The target is a Dabb family protein from a Chloroflexia bacterium: MVIHTVFFRYRSTATPDQIDEVQSAIAGLVERVPGVGRFQAGGNVSPEAGSHGHGYDWGFVMTFPDLAARDAYIAHPDYSAAAALVEPVVEAAMVFDIGA

The starting binder is an antibody Fv: VH: DVQLQESGPSLVKPSQTLSLTCSVTGDEVGKRNWSWIRKFPGNRLEYMGYVYVDGFTEYNPSLKSRISITRDTSKNQYYLDLNSVTTEDTATYYCANYGLSYWGQGTLVTVSA VL: DIVLTQSPATLSVTPGNSVSLSCRASQSVSSNLHWYQQKSHESPRLLIKYAKKLESGIPSRFSGSGSGTDFTLSINSVETEDFGMYFCQQSGGLPVTFGGGTKLEIK

Backbone model:
């Protein structure tokens, strides 16, 4: 199993409507792309967010049965379409994949 | 063209287990996330639970002690078991994908002595 | 649970007129609000995803608006095939919940 973890830091110019569109597009990938399992997303609720959050605003977790499923997700056309919506809205992203 | 079809008994006696099958064509049960939804008389819809591609299940807390959702990827089917039914479980039961964009036709299950 | 309150419960309309259906959430669901139509003896049909995104194959007379707690489904120039039940559904919190529905009927 692969736990795909991603954090976004939004551009200061990002509007609430653009942010909603990005978040909805990411959530929609769970339905559209085969092999995407559990999904959880939200803002950073840690009390340490100010000192250890590094400015990241929002994150999500996706699970995959294996690396092949995770790689197929990244190669999927719907992923590319979502990534195109992300680029003008997100200034930085961190990706951290955990093997289980 | 994903299609879902519910099958199972239309009548179940109180205290028994309600068991339904969803047969899927046009997609692979083992590669997607699937759900069960029911509609009570009076048009109230209730989410029952999901089964995920990694086999994890998530149930409505109101049902968690009575519900089991399982799948058989070799038959391309997934299942609902609802234990200890009462007349209040009388409803139309639907299978659907995770995003609730594809629904089966629904099957009316009546719980009656 | 997040409660979705739909109003009105019944809406009578003459074909050709336009209507708006309301869905109010008990707490913010952001844009995680979806709309369904269900006609007698049919399965629910997804109309709108994520408050505003029209599903493929749904006529453009349907549109959605809102964010947070207040959402609207609009039907411009209602046609006879549009009569039936309309449900909102949220995916912003667990468990997933549905509204009580609005019945759209001929006046």
């Amino acid at each position: 199993m692969v736990i795909h973890t991603v954090f976004f830091r939004y551009r200061s110019t990002a509007t609430p409507d653009q942010i909603d569109e990005v978040q909805s597009a990411i959530a929609g990938l769970v339905e559209r792309v085969p092999g995407v399992g559990r999904f959880q997303a939200g803002g950073n609720v840690s009390p340490e967010a100010g000192s250890h959050g590094h400015g990241y605003d929002w994150g999500f977790v996706m699970t995959f049965p294996d690396l092949a499923a995770r790689d197929a997700y990244i190669a999927h056309p719907d992923y590319s379409a979502a990534a195109a919506l992300v680029e003008p809205v997100v200034e930085a992203a961190m990706v951290f994949d955990i093997g289980a | 063209d994903v299609q879902l079809q519910e099958s199972g008994p239309s009548l179940v006696k109180p205290s028994q287990t309600l068991s339904l099958t969803c047969s899927v064509t046009g997609d692979e049960v083992g590669k997607r996330n699937w759900s069960w939804i029911r509609k009570f008389p009076g048009n109230r819809l209730e989410y029952m639970g999901y089964v995920y591609v990694d086999g994890f299940t998530e149930y409505n807390p109101s049902l968690k002690s009575r519900i089991s959702i399982t799948r058989d990827t070799s038959k391309n089917q997934y299942y609902l078991d609802l234990n200890s039914v009462t007349t209040e479980d009388t409803a139309t039961y639907y299978c659907a994908n995770y995003g609730l964009s594809y629904w089966g036709q629904g099957t009316l299950v009546t719980v009656s002595a | 649970d997040i409660v979705l309150t739909q109003s009105p419960a019944t809406l009578s309309v003459t074909p050709g007129n336009s209507v708006s259906l309301s869905c109010r959430a008990s707490q913010s669901v952001s844009s995680n609000l979806h709309w369904y139509q269900q006609k007698s003896h049919e399965s629910p049909r997804l109309l709108i995803k994520y408050a505003k995104k029209l599903e493929s194959g749904i006529p453009s007379r349907f549109s959605g608006s809102g964010s947070g707690t207040d959402f609207t489904l609009s039907i411009n120039s209602v046609e006879t095939e549009d009569f039936g039940m309309y449900f909102c559904q949220q995916s912003g919190g667990l468990p997933v919940t549905f509204g009580g529905g609005t019945k759209l009927e001929i006046k």

Numbering runs sequentially along each chain, without an antibody scheme. The site comprises a helical stretch of the target around Asp20 to Arg32, a loop from Val33 to Val36, and the strand beginning at Gly37. Initially, the heavy chain covers the helix end, loop and strand, while light-chain Tyr50 rests on the helix.

All structures and outcomes here are computed predictions, and real binding may differ. Each round is compared with the reference, the best design so far.

## Round 1: Heavy-chain 98 and 99

The heavy chain receives arginine in place of Tyr98, which lies against target Val30, and alanine in place of Gly99, whose backbone hydrogen-bonds to target Glu31. The pair comes out far behind in the prediction. The antibody cannot be placed reliably, so there are no new contacts to inspect, and neither change can be blamed alone.

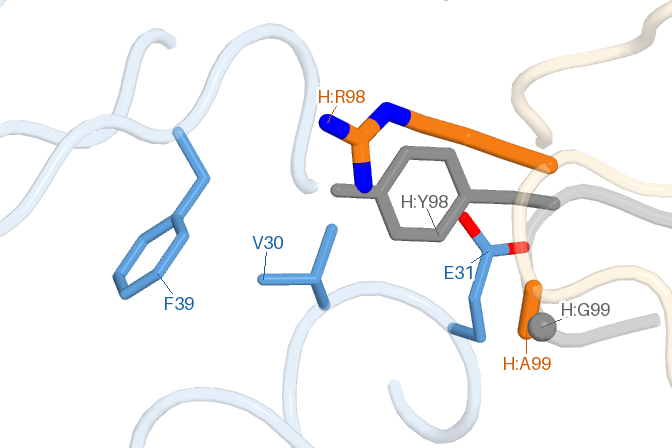
Heavy-chain Arg98 and Ala99 near target Val30, Glu31 and Phe39, with old side chains gray, new ones orange and target residues blue. Dashes in these pictures mark polar contacts in a single prediction; the text goes by what most predictions agree on, which may be fewer bonds.

## Round 2: Position 32 of both chains

Tryptophan goes in place of heavy-chain Arg32, which touches target Pro34 and hydrogen-bonds to the backbone of target Glu31 and Arg32. Phenylalanine goes in place of light-chain Asn32, which has no stable contact. The calculation strongly favors this design, and it becomes the reference.

The tryptophan lies along target Glu31 through Pro34, and the phenylalanine meets target Gln23 and Ala27. Heavy-chain Lys31 also gains contact with target Pro34, and light-chain Tyr50 with target Gly28. Surface buried by the rings probably outweighs the lost hydrogen bonds, though their separate shares are unresolved here.

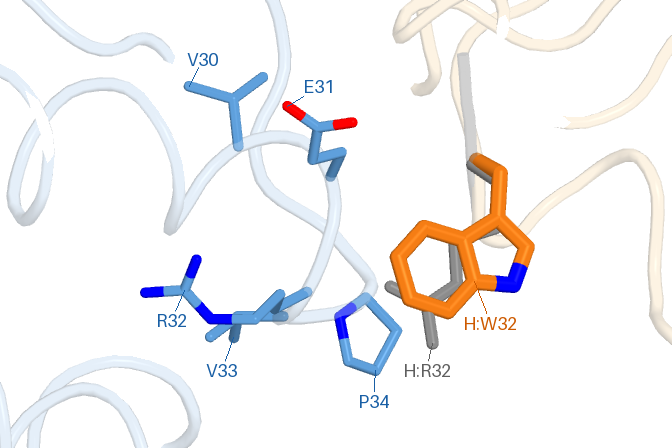
Tryptophan in place of heavy-chain Arg32, with target Val30 through Pro34.

## Round 3: Light-chain 30

Tyrosine is tried in place of light-chain Ser30, which only grazes target Gln23. The change is predicted to improve binding and is kept. The tyrosine rests on target Gly42 and hydrogen-bonds to the backbone of target Gly43, while light-chain Lys52 gains a salt bridge with target Asp20. Glycines leave the backbone accessible, which plausibly suits a long, flat side chain tipped with a hydroxyl.

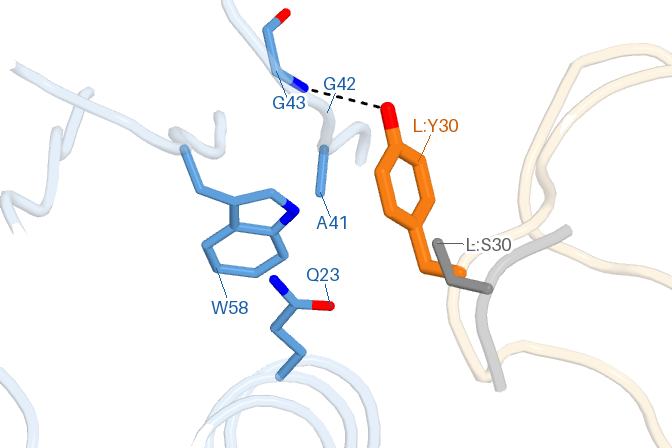
Tyrosine in place of light-chain Ser30, with target Gln23, Gly42, Gly43 and Trp58.

## Round 4: Heavy-chain 33

The change is glutamate in place of heavy-chain Asn33, which hydrogen-bonds to the backbone of target Val36 and Gly37. Predicted affinity is much lower, so asparagine stays.

Glutamate merely brushes this region, and heavy-chain contacts with target Pro65 and Met1 disappear. An amide can donate hydrogen bonds to backbone carbonyls whereas a charged carboxylate cannot, which may explain the loss, along with the extra length.

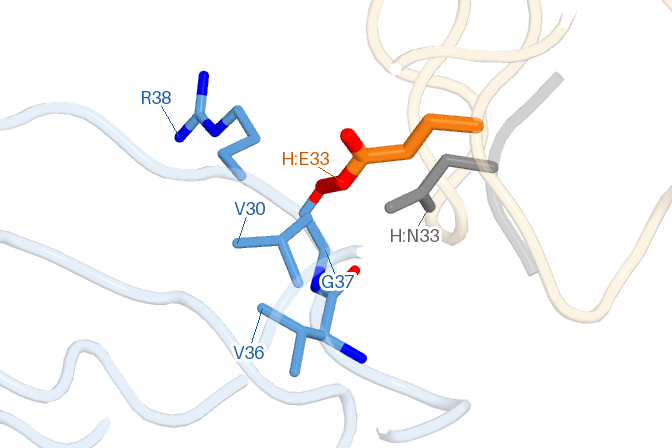
Glutamate in place of heavy-chain Asn33, with target Val30, Val36, Gly37 and Arg38.

## Round 5: Four positions across both chains

The heavy chain takes isoleucine in place of Trp32, tyrosine in place of Asn33 and tryptophan in place of Val53. Together, the old residues cover target Glu31 through Gly37 and Pro65. The light chain takes histidine in place of Ser31, a hydrogen-bond partner of target Asp20.

The set is strongly disfavored by the calculation and is dropped. No trustworthy arrangement of the complex emerges. Larger rings may crowd the target loop, but there are no contacts to confirm this.

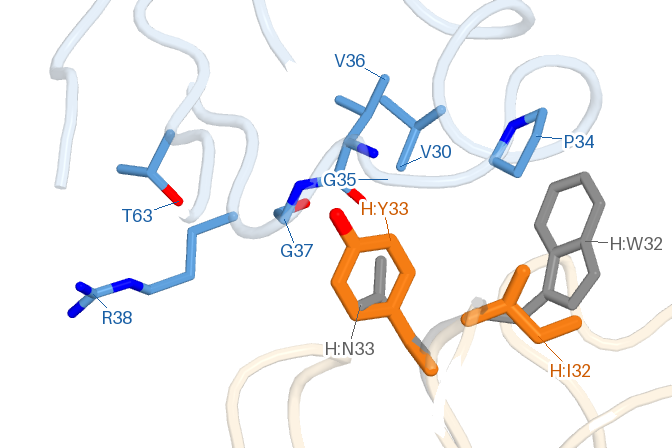
Heavy-chain Ile32 and Tyr33 overlaid on the reference pose, with target Val30, Pro34 through Arg38, and Thr63.

## Round 6: Heavy-chain 28

Aspartate goes in place of heavy-chain Glu28, which has no lasting contact with the target. The change is predicted to be harmless but brings no gain, and the reference stands. Aspartate finds no partner either, so shortening this side chain while keeping its charge probably leaves the interface undisturbed.

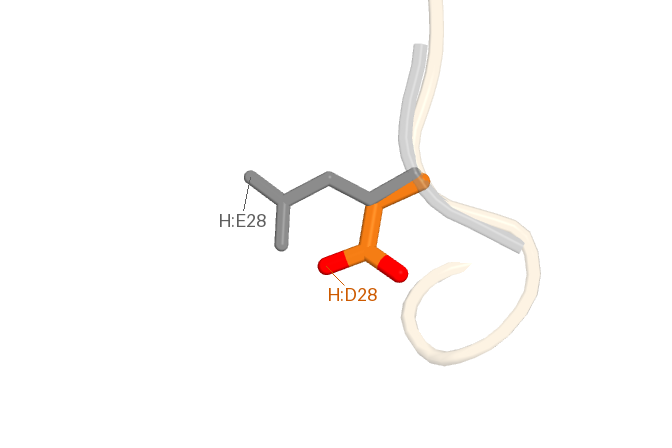
Aspartate in place of heavy-chain Glu28, with no target residue near enough to draw.

## Round 7: Light-chain 32

Asparagine returns in place of light-chain Phe32, which now sits among target Gln23, Ala27, Phe39 and Trp58. This is predicted to impair binding severely, and phenylalanine is retained.

Asparagine makes no consistent contact, and neighboring light-chain Tyr30 and Ser31 lose their packing on target Gly42 and Asp20. This reversal isolates one change from round 2: the ring matters in its own right, probably by filling a largely nonpolar patch and steadying its loop.

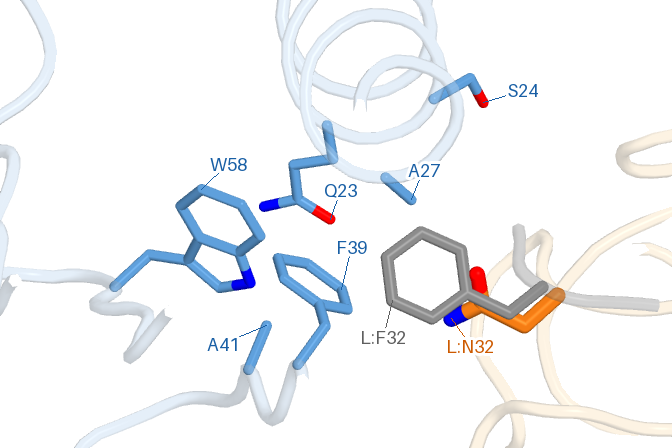
Asparagine in place of light-chain Phe32, with target Gln23, Ala27, Phe39 and Trp58.

## Round 8: Heavy-chain 58, 99 and 100, light-chain 50

The heavy chain gets aspartate in place of Glu58, alanine in place of Gly99 and phenylalanine in place of Leu100. Of these, only the glycine reaches the target, skimming its Glu31. Phenylalanine also goes in place of light-chain Tyr50, which covers target Ser24, Ala27 and Gly28 and hydrogen-bonds to target Glu31.

The design comes out ahead in the prediction, and all four changes enter the reference. Heavy-chain Asp58 forms a salt bridge with target Arg38, heavy-chain Ala99 presses against target Glu31, and heavy-chain Phe100 has no regular target partner. Light-chain Phe50 keeps the helix packing without the hydrogen bond. The salt bridge and added methyl group are plausible contributors, but neither is tested alone.

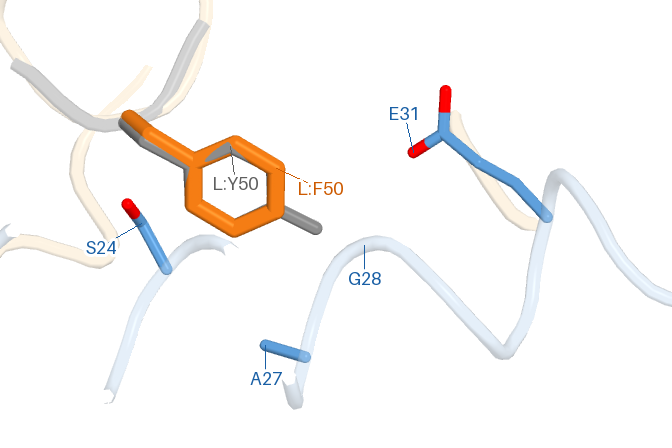
Phenylalanine in place of light-chain Tyr50, with target Ser24, Ala27, Gly28 and Glu31.

## Round 9: Light-chain 92

Arginine is put in place of light-chain Gly92, which just reaches target Ala41. Predicted affinity is about the same, and glycine stays. The arginine only skims target Gln40 through Gly42, while light-chain Phe32 loses touch with target Trp58. The added length apparently finds nothing to grip.

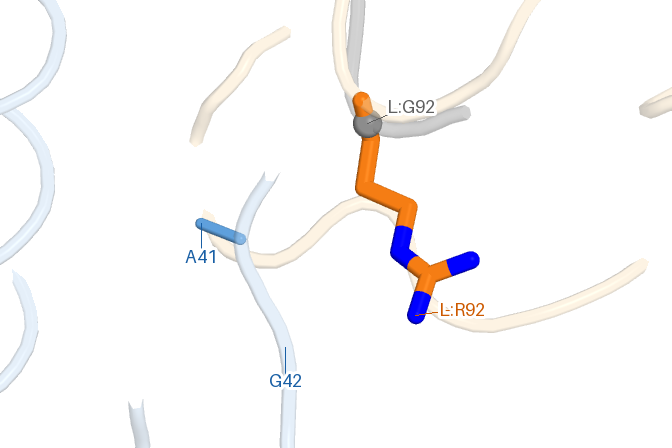
Arginine in place of light-chain Gly92, with target Ala41 and Gly42.

## Round 10: Heavy-chain 52, light-chain 94

This round puts threonine in place of heavy-chain Tyr52, which lies over target Gly37 and Arg38, and glutamate in place of light-chain Leu94, which leans on target Gln40. The pair is predicted to be harmful and is discarded.

Threonine keeps both partners, but glutamate hardly meets target Gln40, and the salt bridge from heavy-chain Asp58 to target Arg38 is lost. Either removing the ring or adding a nearby negative charge could disturb that arginine.

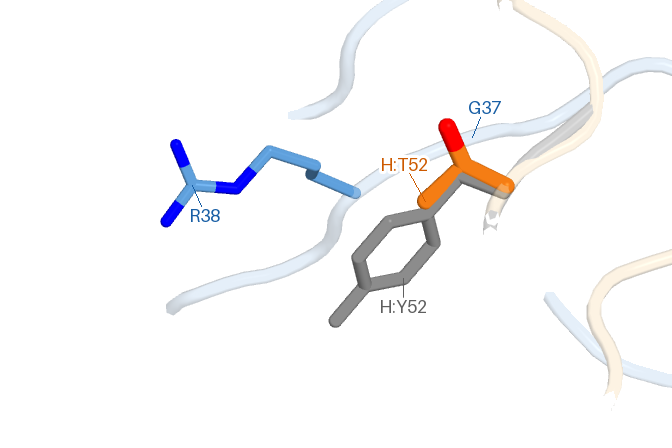
Threonine in place of heavy-chain Tyr52, with target Gly37 and Arg38.

## Round 11: Light-chain 94

Glutamine goes in place of light-chain Leu94, the neighbor of target Gln40. The variant comes out level in the prediction, leaving the reference unchanged. Glutamine makes only a glancing contact there, so the leucine's packing seems dispensable. Round 10's loss therefore more likely reflects the threonine, the glutamate's charge, or both.

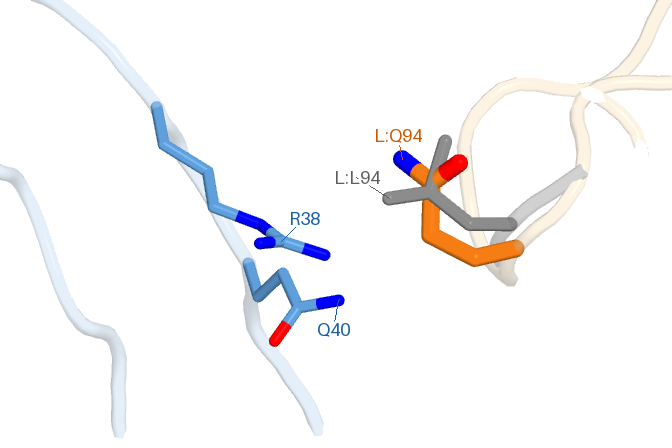
Glutamine in place of light-chain Leu94, with target Arg38 and Gln40.

## Round 12: Heavy-chain 52 and 58

The heavy chain takes glycine in place of both Tyr52, which covers target Gly37 and Arg38, and Asp58, which pairs with that arginine. The calculation heavily disfavors the result, and both original residues stay. No dependable binding position is found. Removing both side chains probably strips support from target Arg38, and glycines may also loosen the antibody loop.

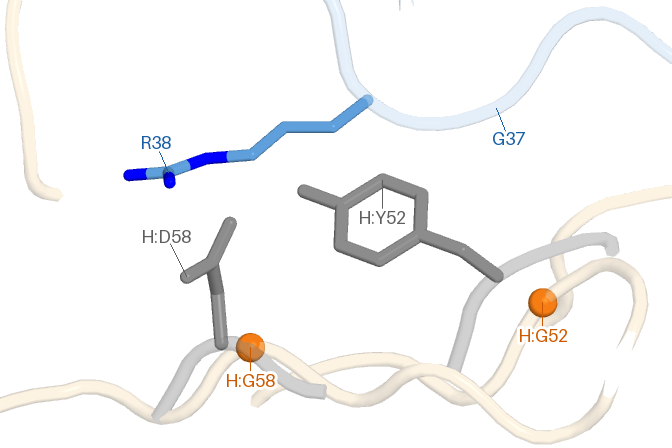
Heavy-chain Gly52 and Gly58 overlaid on the reference pose, with target Gly37 and Arg38.

## Round 13: Light-chain 31

Alanine is tried in place of light-chain Ser31, which touches and hydrogen-bonds to target Asp20. Predicted binding is essentially unchanged, and serine remains. Alanine preserves the packing without the hydrogen bond. That bond seems to be worth little, perhaps because water can serve the aspartate equally well.

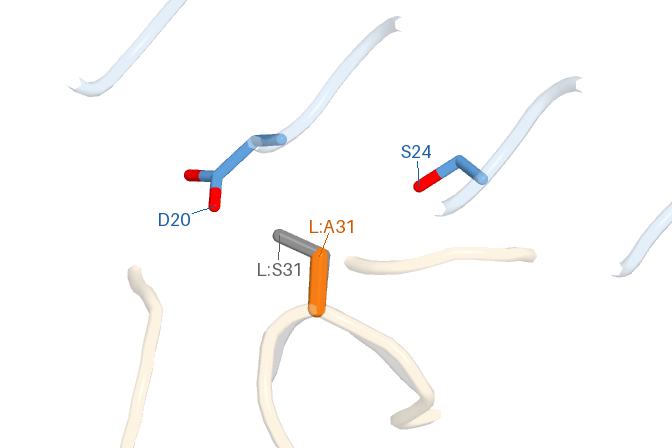
Alanine in place of light-chain Ser31, with target Asp20 and Ser24.

## Round 14: Light-chain 50

Isoleucine goes in place of light-chain Phe50, which spans target Ser24, Ala27 and Gly28. The variant falls far behind in the prediction and is set aside.

Isoleucine reaches only target Ser24. Light-chain Phe32 also loses target Trp58, and light-chain Ser67 its hydrogen bond to target Asp20. Hydrophobicity alone appears insufficient: these small helix residues likely offer a flat surface that a ring covers better than a branched side chain.

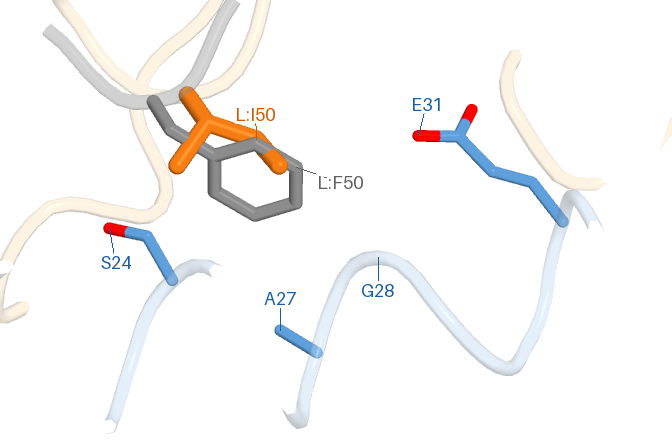
Isoleucine in place of light-chain Phe50, with target Ser24, Ala27, Gly28 and Glu31.

## Round 15: Heavy-chain 56, light-chain 32, 50 and 94

Tyrosine goes in place of heavy-chain Phe56, which brushes target Arg38. The light chain takes asparagine in place of Phe32, tyrosine in place of Phe50 and asparagine in place of Leu94, residues that contact the target's Phe39 patch, helix and Gln40, respectively. Predicted affinity is far lower, and nothing is kept.

Heavy-chain Tyr56 settles against target Arg38, whose salt bridge shifts from heavy-chain Asp58 to Asp54. Neither asparagine holds a contact, and light-chain Tyr50 scarcely reaches target Ala27. Given round 7, losing light-chain Phe32 could suffice to explain the drop, whereas tyrosine at light-chain 50 packs well in earlier references.

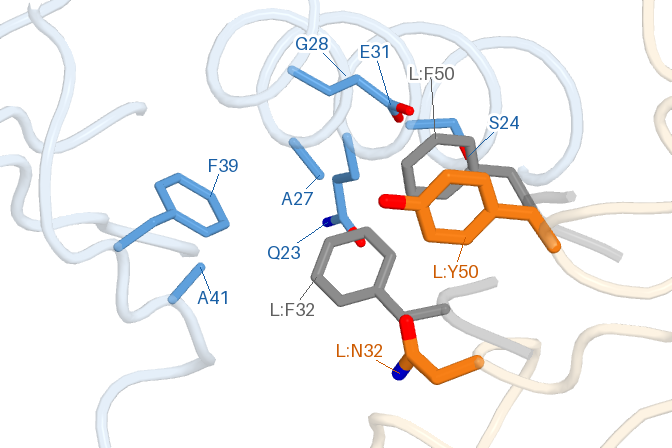
Light-chain Tyr50 and Asn32 in place of phenylalanines, with target Gln23, Ser24, Ala27, Gly28 and Phe39.

## Round 16: Serine at light-chain 32

Serine is put in place of light-chain Phe32, which contacts target Gln23, Ala27, Phe39 and Trp58. The change is predicted to be very harmful and is rejected. Serine has no persistent partner, and light-chain Ser67 loses its hydrogen bond to target Asp20. Like asparagine, it is probably too small and polar for this patch.

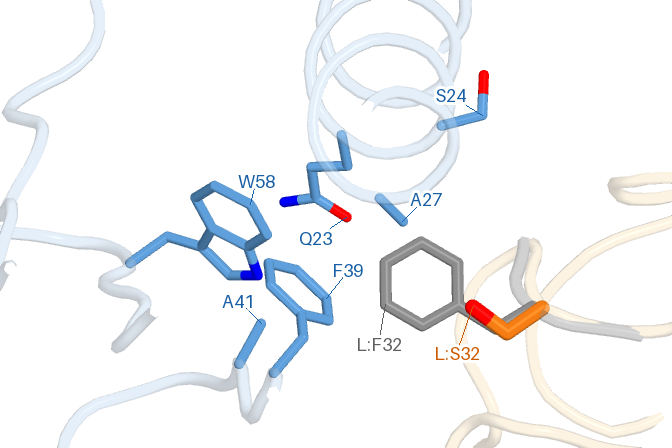
Serine in place of light-chain Phe32, with target Gln23, Ala27, Phe39 and Trp58.

## The resulting design

The best design overall is the reference from round 8: VH: DVQLQESGPSLVKPSQTLSLTCSVTGDEVGKWNWSWIRKFPGNRLEYMGYVYVDGFTDYNPSLKSRISITRDTSKNQYYLDLNSVTTEDTATYYCANYAFSYWGQGTLVTVSA VL: DIVLTQSPATLSVTPGNSVSLSCRASQSVYSFLHWYQQKSHESPRLLIKFAKKLESGIPSRFSGSGSGTDFTLSINSVETEDFGMYFCQQSGGLPVTFGGGTKLEIK

It carries heavy-chain Trp32, Asp58, Ala99 and Phe100, and light-chain Tyr30, Phe32 and Phe50. It comes out far ahead of the start in the prediction, with a confidently modelled interface.

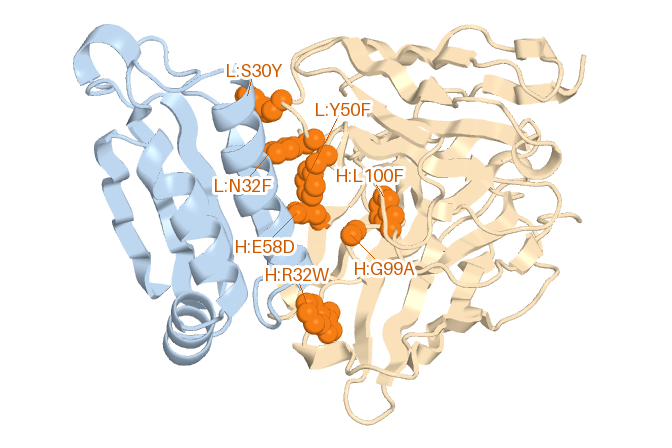
The whole final complex, with the target pale blue, the binder pale orange and side chains that differ from the start as orange spheres.

Against this target, the predictions favor aromatic rings on the light chain: Phe32 between the target's helix and sheet, a ring at 50 over the small helix residues, and Tyr30 reaching the target backbone at Gly42 and Gly43. On the heavy chain, they favor a compact hydrogen-bond donor, Asn33, facing target Val36 and Gly37. Combined changes give less direct support to heavy-chain Trp32 along the target loop, and to heavy-chain Tyr52 and Asp58 around target Arg38.

Heavy-chain 28 and light-chain 31, 92 and 94 tolerate the single changes tried, without predicted gain. The calculations argue against small polar residues at light-chain 32, isoleucine at light-chain 50, glutamate at heavy-chain 33, and removing the side chains that surround target Arg38.